The target is a DUF6884 domain-containing protein from Pontibacter.

Target sequence: MAIVYLISCVSVKKASKAAAADLYISSWFKKARAYTEKRADAWFILSAQYGLVRPDALIEPYEKTLNAMRKKERLEWADNVMKSILSNTTVGDHVVFLAGARYREFLAGRLSQLGYTVEAPLANMGIGEQLSWLGENKK

Starting minibinder: DDDDDDEEAAIREILQEIIMMLADLAENTKDKEKKKMIKRRVKRLDKLKKEGNIKEIIKEIISVFKILQ

Co-folded model of the target and the binder:
């Protein structure tokens, strides 16, 4: 069983190509990345443009966000991302979402049905609470 | 087509994007009193979002922008 983190962030990005882990420059993302790197066996970015992205992949900045997509588009995105998750993980792995509701909505249930264990620790938190939660385990 | 989409939920996710932008602004603000004020407003917005009152959230956001000038 591996512990796999899936992170999404719709915030400000660098103006040019960067490794996906370095593309998002908000305080939230920096804290989420730091929290994840101490705990995950593997982690990936959920990109509205590129789907499931390895942290070291060089990608261009983009403006697309699931929050602005219609349901049909979000379903198509989720179908493609599910294929990528299955290719990069093993059924029975533990998946942790640090991601907004639109990014989780068609992934979390499907992963659980397939035999993954799934959690979304930020799901019922406001932004200030999320920042505090992500920062509480700094050492 | 897209007729099952929850318009209110979509609006709430966009409002959360705005709250996150304000939180990031607070982190990048050097003036201690302005930083503290923005953080208080983010906390208030988070509470309003939990309580489900979109009109109150919009009013608070507008109020914050007027103060930030």
């Amino acid at each position: 069983m591996a512990i796999v983190y899936l992170i999404s962030c719709v915030s400000v990005k660098k103006a040019s190509k960067a490794a996906a882990a370095d593309l998002y420059i908000s305080s939230w993302f920096k804290k989420a990345r730091a929290y994840t790197e101490k705990r995950a066996d593997a982690w990936f970015i959920l990109s509205a443009q590129y789907g499931l992205v390895r942290p070291d992949a060089l990608i261009e900045p983009y403006e697309k966000t699931l929050n602005a997509m219609r349901k049909k588009e979000r379903l198509e995105w989720a179908d493609n991302v599910m294929k990528s998750i299955l290719s990069n993980t093993t059924v029975g792995d533990h998946v942790v979402f640090l991601a907004g509701a639109r990014y989780r909505e068609f992934l979390a249930g499907r992963l659980s049905q397939l035999g993954y264990t799934v959690e979304a620790p930020l799901a019922n938190m406001g932004i200030g609470e999320q920042l505090s939660w992500l920062g509480e385990n700094k050492k | 087509d897209d007729d099952d989409d929850d318009e209110e939920a979509a609006i709430r996710e966009i409002l959360q994007e705005i709250i996150m932008m304000l939180a990031d602004l607070a982190e990048n603000t050097k003036d201690k009193e302005k930083k503290k004020m923005i953080k208080r407003r983010v906390k208030r917005l988070d509470k309003l979002k939990k309580e489900g009152n979109i009109k109150e959230i919009i009013k608070e956001i507008i109020s914050v922008f007027k103060i930030l000038q």

All structures and binding changes here come from a model's predictions for each variant, not from measurements.

## Round 1: Two aromatic rings

What does D5W+M20F do for the starting binder? Computed binding goes down. In the binder's first helix, W5 rests against target R70 but gives up D5's salt bridges to R74 and R102. F20 keeps methionine's contacts with target W28 and I127 and adds S11 and S26. The extra packing may not repay the lost charge pairing.

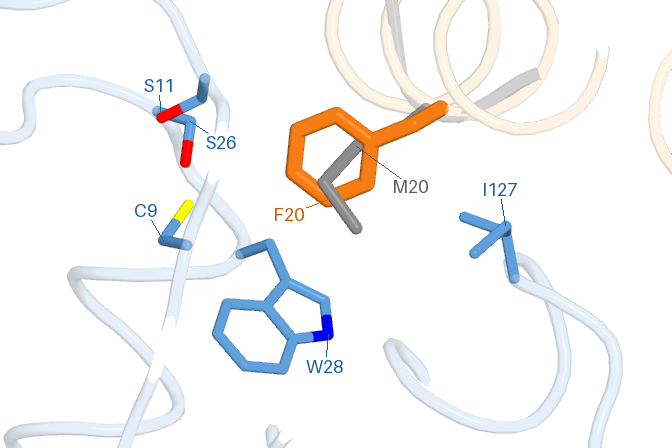
M20F near target C9, S11, S26, W28 and I127, with the old side chain gray, the new one orange and target residues blue. Dashes in these pictures mark polar contacts in a single prediction; only those that persist from model to model count as bonds in the text.

## Round 2: Tyrosine and glutamine

How does Q16Y+E27Q compare? It scores below the start. Y16 still touches target I127 and adds a hydrogen bond to Q130, while Q27 stays against target S27. Elsewhere, binder D5 loses both salt bridges, which may explain the decline.

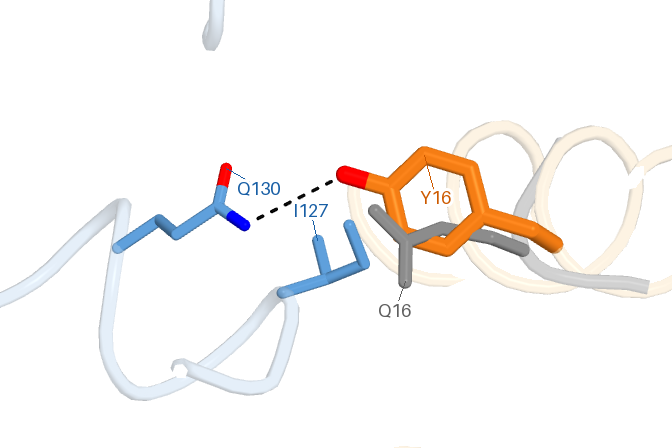
Q16Y beside target I127 and Q130.

## Round 3: Three acidic positions

What happens with E13R+E17Q+D46E? Predicted affinity is far lower, and the model cannot place the binder reliably. Originally, E13 and E17 both meet target N67, while D46, in the second helix, hydrogen bonds to the backbone of target I127 and G128. Such bonds need precise spacing, which a longer glutamate could upset.

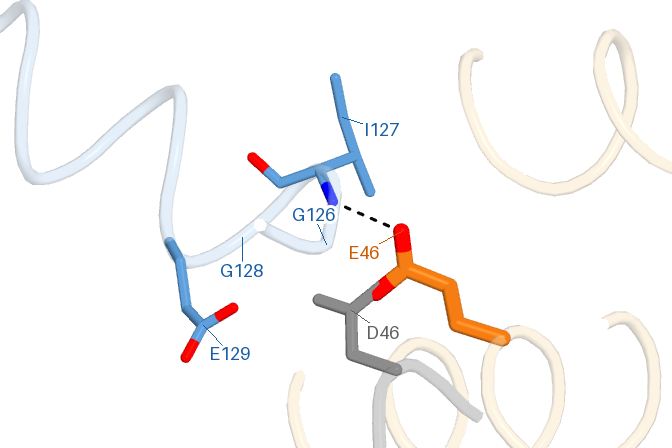
D46E beside target G126, I127, G128 and E129.

## Round 4: Along the first helix

And D5Q+M20Y+D24H? Computed binding drops sharply, leaving no trustworthy pose. The mutations remove D5's charge, enlarge the side chain facing target W28 and I127, and replace D24, which hydrogen bonds to target S27. Any of these could be responsible.

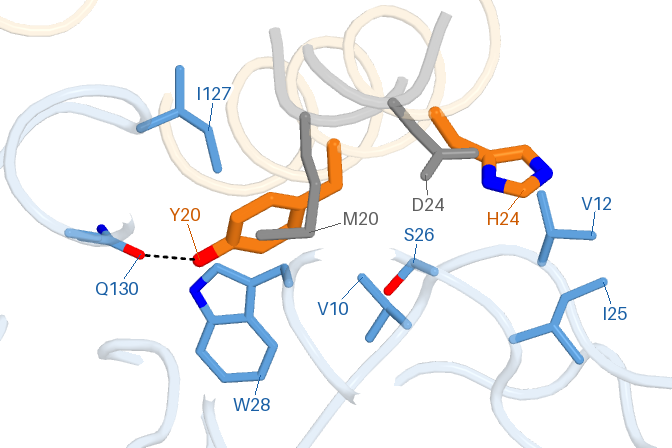
M20Y+D24H among target V10, V12, I25, S26, W28, I127 and Q130.

## Round 5: Trading acid lengths

Does E13D+D24E make a difference? It scores far below the start, with an uncertain placement. Both charges are preserved, which suggests that reach matters where E13 meets target N67, where D24 meets target S26 and S27, or both.

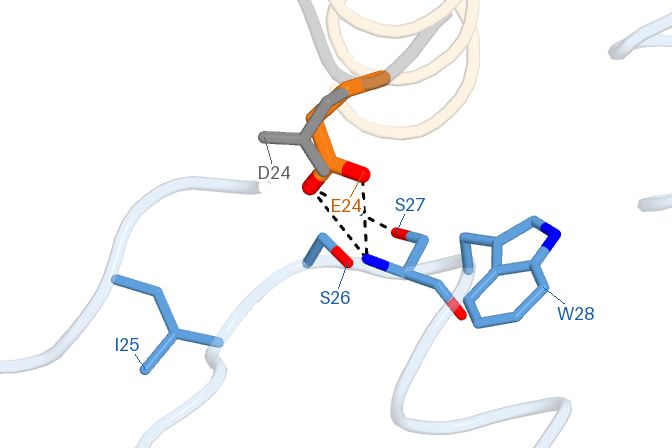
D24E beside target I25, S26, S27 and W28.

## Round 6: Two charges removed

Where does D5A+K49Q land? Computed binding goes up, and this variant replaces the start as the working design. Neither new residue holds a lasting target contact. Instead, binder D6 takes over the salt bridges to target R74 and R102, and D46 adds a hydrogen bond to the backbone of target E129. D6 may be better placed for those arginines, though neither mutation is tested alone.

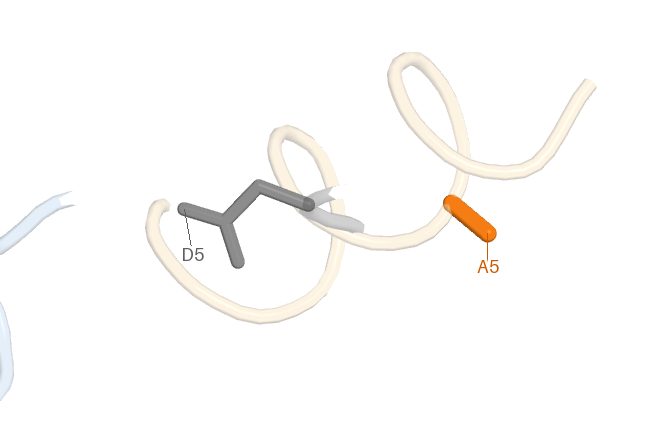
D5A, with the old binder laid onto the new pose.

## Round 7: Amides and a glycine

What comes of E13Q+E17Q+A23G? It is expected to be a much weaker binder, and its pose is unresolved. In the working design, E13 touches target N67, while E17 hydrogen bonds to it and lies against V10. Amides may suit that patch poorly, or glycine may loosen the helix.

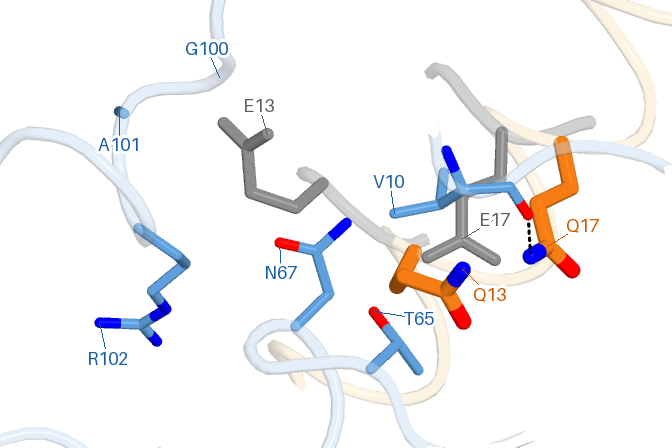
E13Q+E17Q near target V10, T65, N67, G100, A101 and R102.

## Round 8: Three hydrophobic positions

How about L45A+I54L+I57A? Predicted affinity is about the same, so the mutations are not kept. These second- and third-helix positions have no steady contact with the target before or after, and the small contact shifts at binder E17 and D46 bring no clear net change.

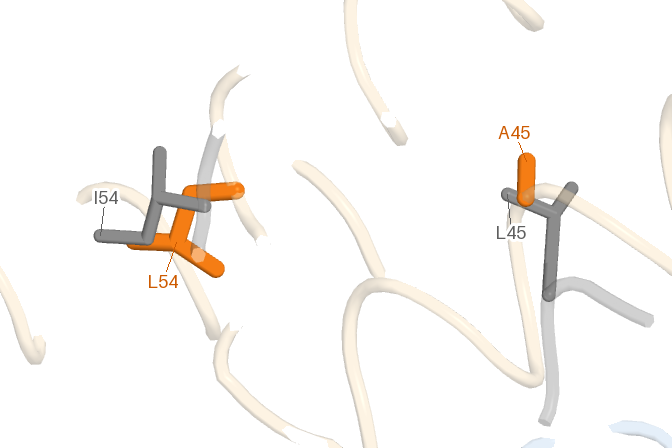
L45A+I54L on the binder.

## Round 9: Leucine, alanine, arginine

What is the effect of I11L+R12A+K50R? It scores above the working design, and all three mutations carry forward. R50 preserves lysine's salt bridge to target E129 and also packs against that residue, plausibly helped by its broad guanidinium group. Binder Q49 now touches target G126 and hydrogen bonds to the I127 backbone. Positions 11 and 12 have no regular target partner but could contribute indirectly.

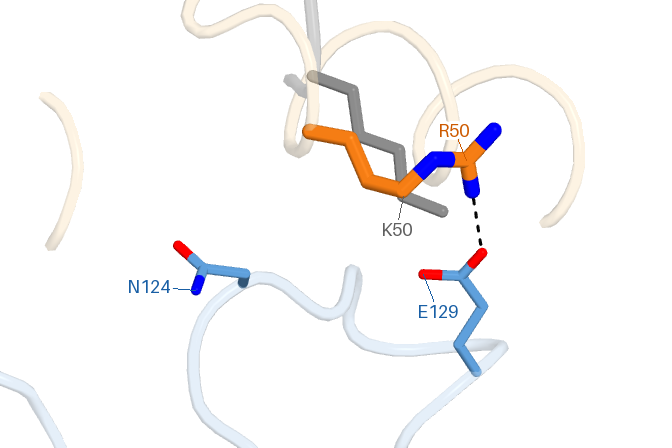
K50R beside target N124 and E129.

## Round 10: Longer side chains

How does A10M+D24E+D46E fare? Computed binding falls steeply, with no dependable pose. A10 only grazes target N67 and R102, whereas D24 and D46 both hydrogen bond to the target's backbone. An extra carbon may push their carboxylates out of position, or methionine may crowd its neighbors.

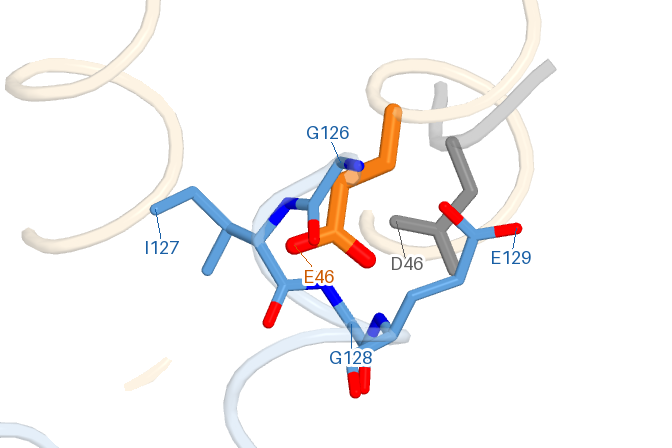
D46E laid onto the earlier pose, beside target G126, I127, G128 and E129.

## Round 11: Adjacent positions

What about E13D+I14P? Predicted affinity is much lower, and the binder's position becomes unclear. E13 had rested on target N67, with I14 just brushing it. Aspartate shortens the reach, and proline, lacking a backbone amide hydrogen, probably distorts the helix.

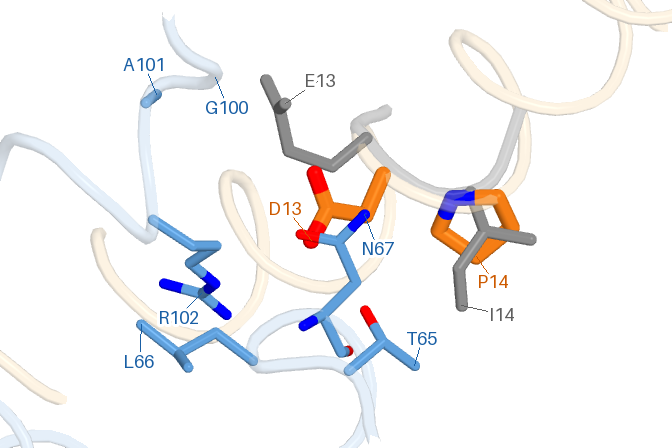
E13D+I14P laid onto the earlier pose, near target T65, L66, N67, G100, A101 and R102.

## Round 12: Compact side chains

Which way does E13D+I19V+D46T go? It scores far below the working design, without a reliable pose. Besides shortening E13, it trims I19, a partner of target I127. Threonine also removes the D46 carboxylate, and one hydroxyl is unlikely to replace its hydrogen bonds to the backbone of target I127, G128 and E129.

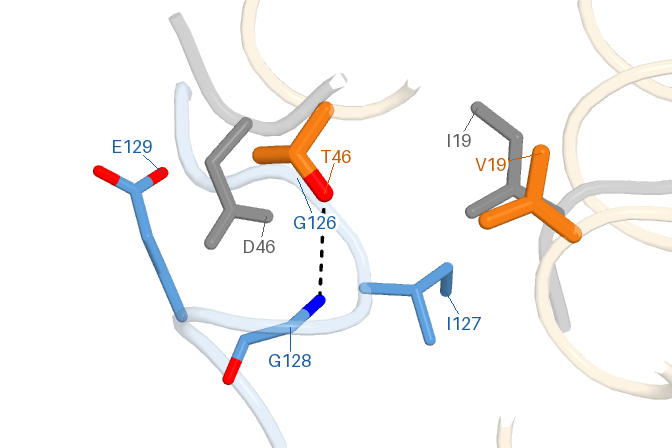
D46T+I19V beside target G126, I127, G128 and E129.

## Round 13: Leucine and tryptophan

What does A9L+D24W bring? The variant is expected to be a weaker binder. L9 settles against target A101 and R102. W24 reaches target V12 and hydrogen bonds to the backbone of I25 instead of S27, while binder E13 leaves target N67 for the A101 backbone. The new contacts seem worth less than those they displace.

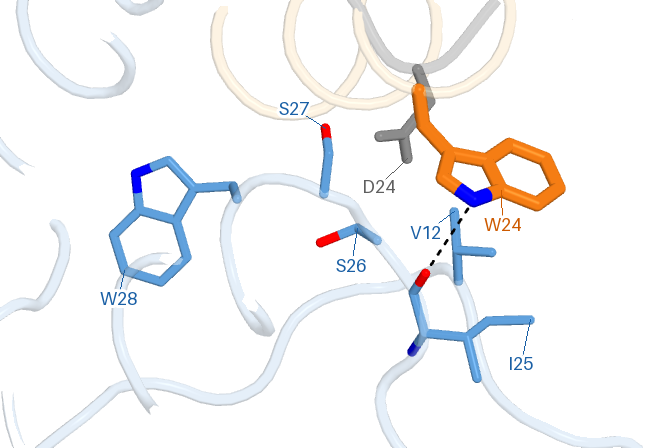
D24W among target V12, I25, S26, S27 and W28.

## Round 14: Neutral polar residues

Where does D24N+V42Q+Q49T leave things? Computed binding goes down a long way. N24 keeps aspartate's contacts and Q42 packs against target G128, but T49 lacks glutamine's hydrogen bond to the target I127 backbone. Binder Q16 and R50 also lose their packing against target I127 and E129, respectively. These modest changes do not fully explain so large a drop.

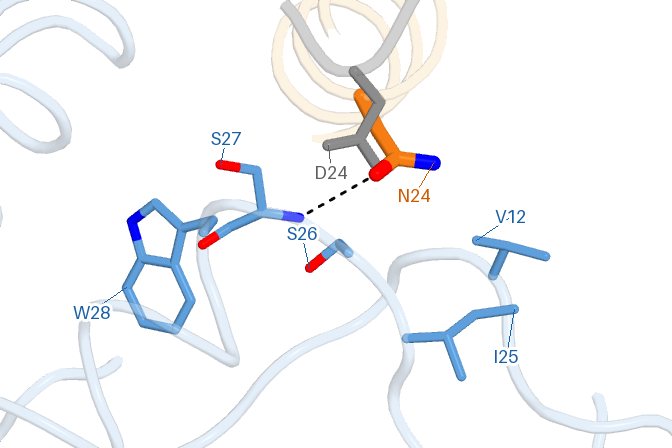
D24N among target V12, I25, S26, S27 and W28.

## Round 15: Changing sizes

How does Q16A+A23I+F65Y turn out? Predicted affinity is higher, making this the working design. Where A23 only skimmed target I127 and L131, I23 packs against both. A16 still touches I127, Y65 has no steady target contact, and binder E27 gains a hydrogen bond to target S27. Fuller coverage of the hydrophobic patch is a likely reason, although no variant isolates A23I.

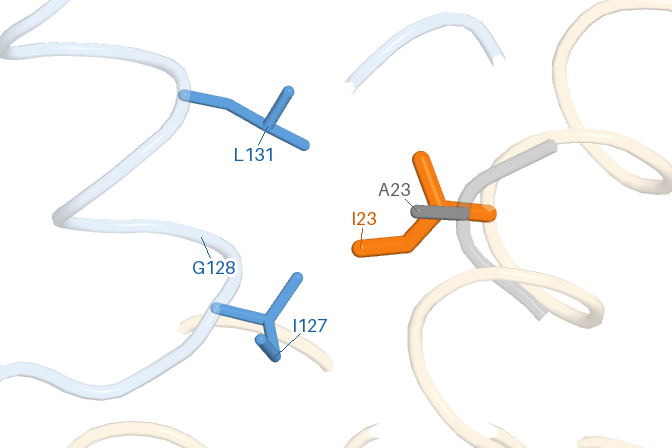
A23I beside target I127, G128 and L131.

## Round 16: Rearranging charge

Does E8R+N28E+I54L shift anything? Computed binding stays about level, and the working design is unchanged. None of these positions engages the target consistently in either version. Binder D6 now sits near the like-charged target E105, with no evident net cost.

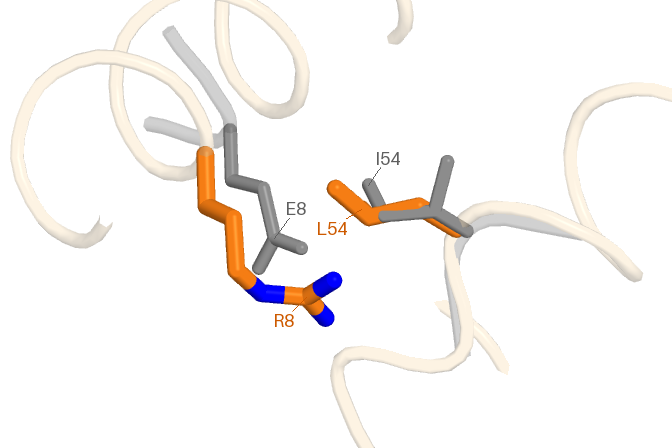
E8R+I54L on the binder.

## Round 17: Asparagine, leucine, lysine

What follows from D6N+I14L+I19K? It scores far below the working design, and no pose is convincing. N6 lacks the charge that paired with target R74 and R102, while K19 puts a charge where isoleucine met the hydrophobic target I127. Either seems costlier than the conservative I14L near target N67.

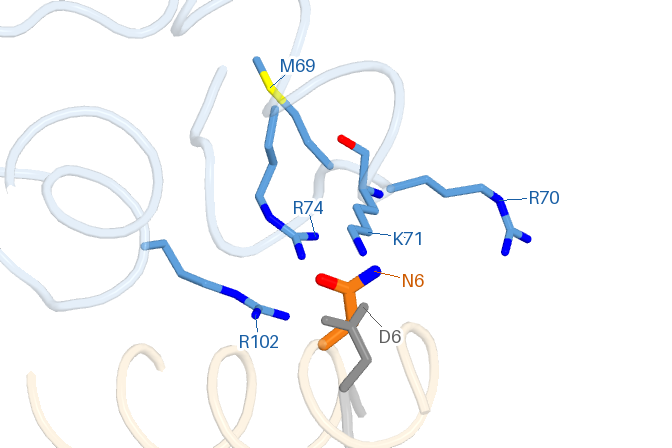
D6N laid onto the earlier pose, near target M69, R70, K71, R74 and R102.

## What this target wants

The best design comes from round 15 and carries D5A+I11L+R12A+Q16A+A23I+K49Q+K50R+F65Y. Its predicted affinity is far higher than the start's, and its interface is modelled with confidence.

Final sequence: DDDDADEEAALAEILAEIIMMLIDLAENTKDKEKKKMIKRRVKRLDKLQREGNIKEIIKEIISVYKILQ

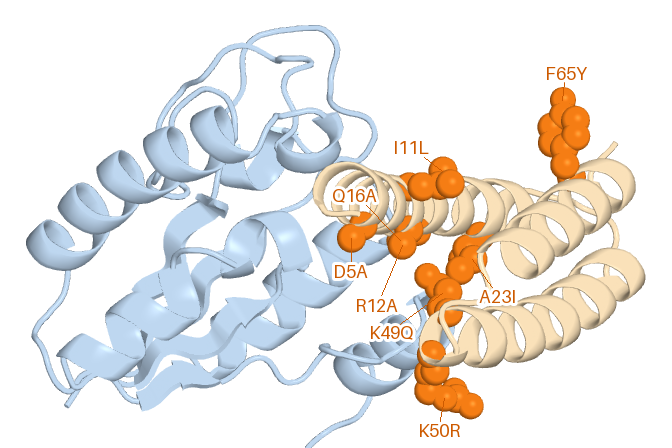
The final complex, with the target pale blue, the binder pale orange and side chains that differ from the start as orange spheres.

The predictions favor a hydrophobic face around target I127, built from binder A16, I19, M20 and I23, with M20 also reaching target W28 and I23 reaching L131. Next to it, they favor a short aspartate at binder 46 for the target's I127–E129 backbone, supported by glutamine at 49 and by arginine at 50 paired with target E129.

Along the first helix, the preferred polar residues are acids: D6 for target R74 and R102, E13 and E17 for target N67, and D24 and E27 for target S27.

Because mutations always come in groups, the cautions for individual positions are inferences. Every variant that alters binder E13, E17, D24 or D46 has lower predicted affinity, including those that only exchange one acid for another. The predictions also argue against aromatic rings at 20, a smaller or charged residue at 19, proline or glycine within the first helix, and leaving the target's R74 and R102 without an acidic partner.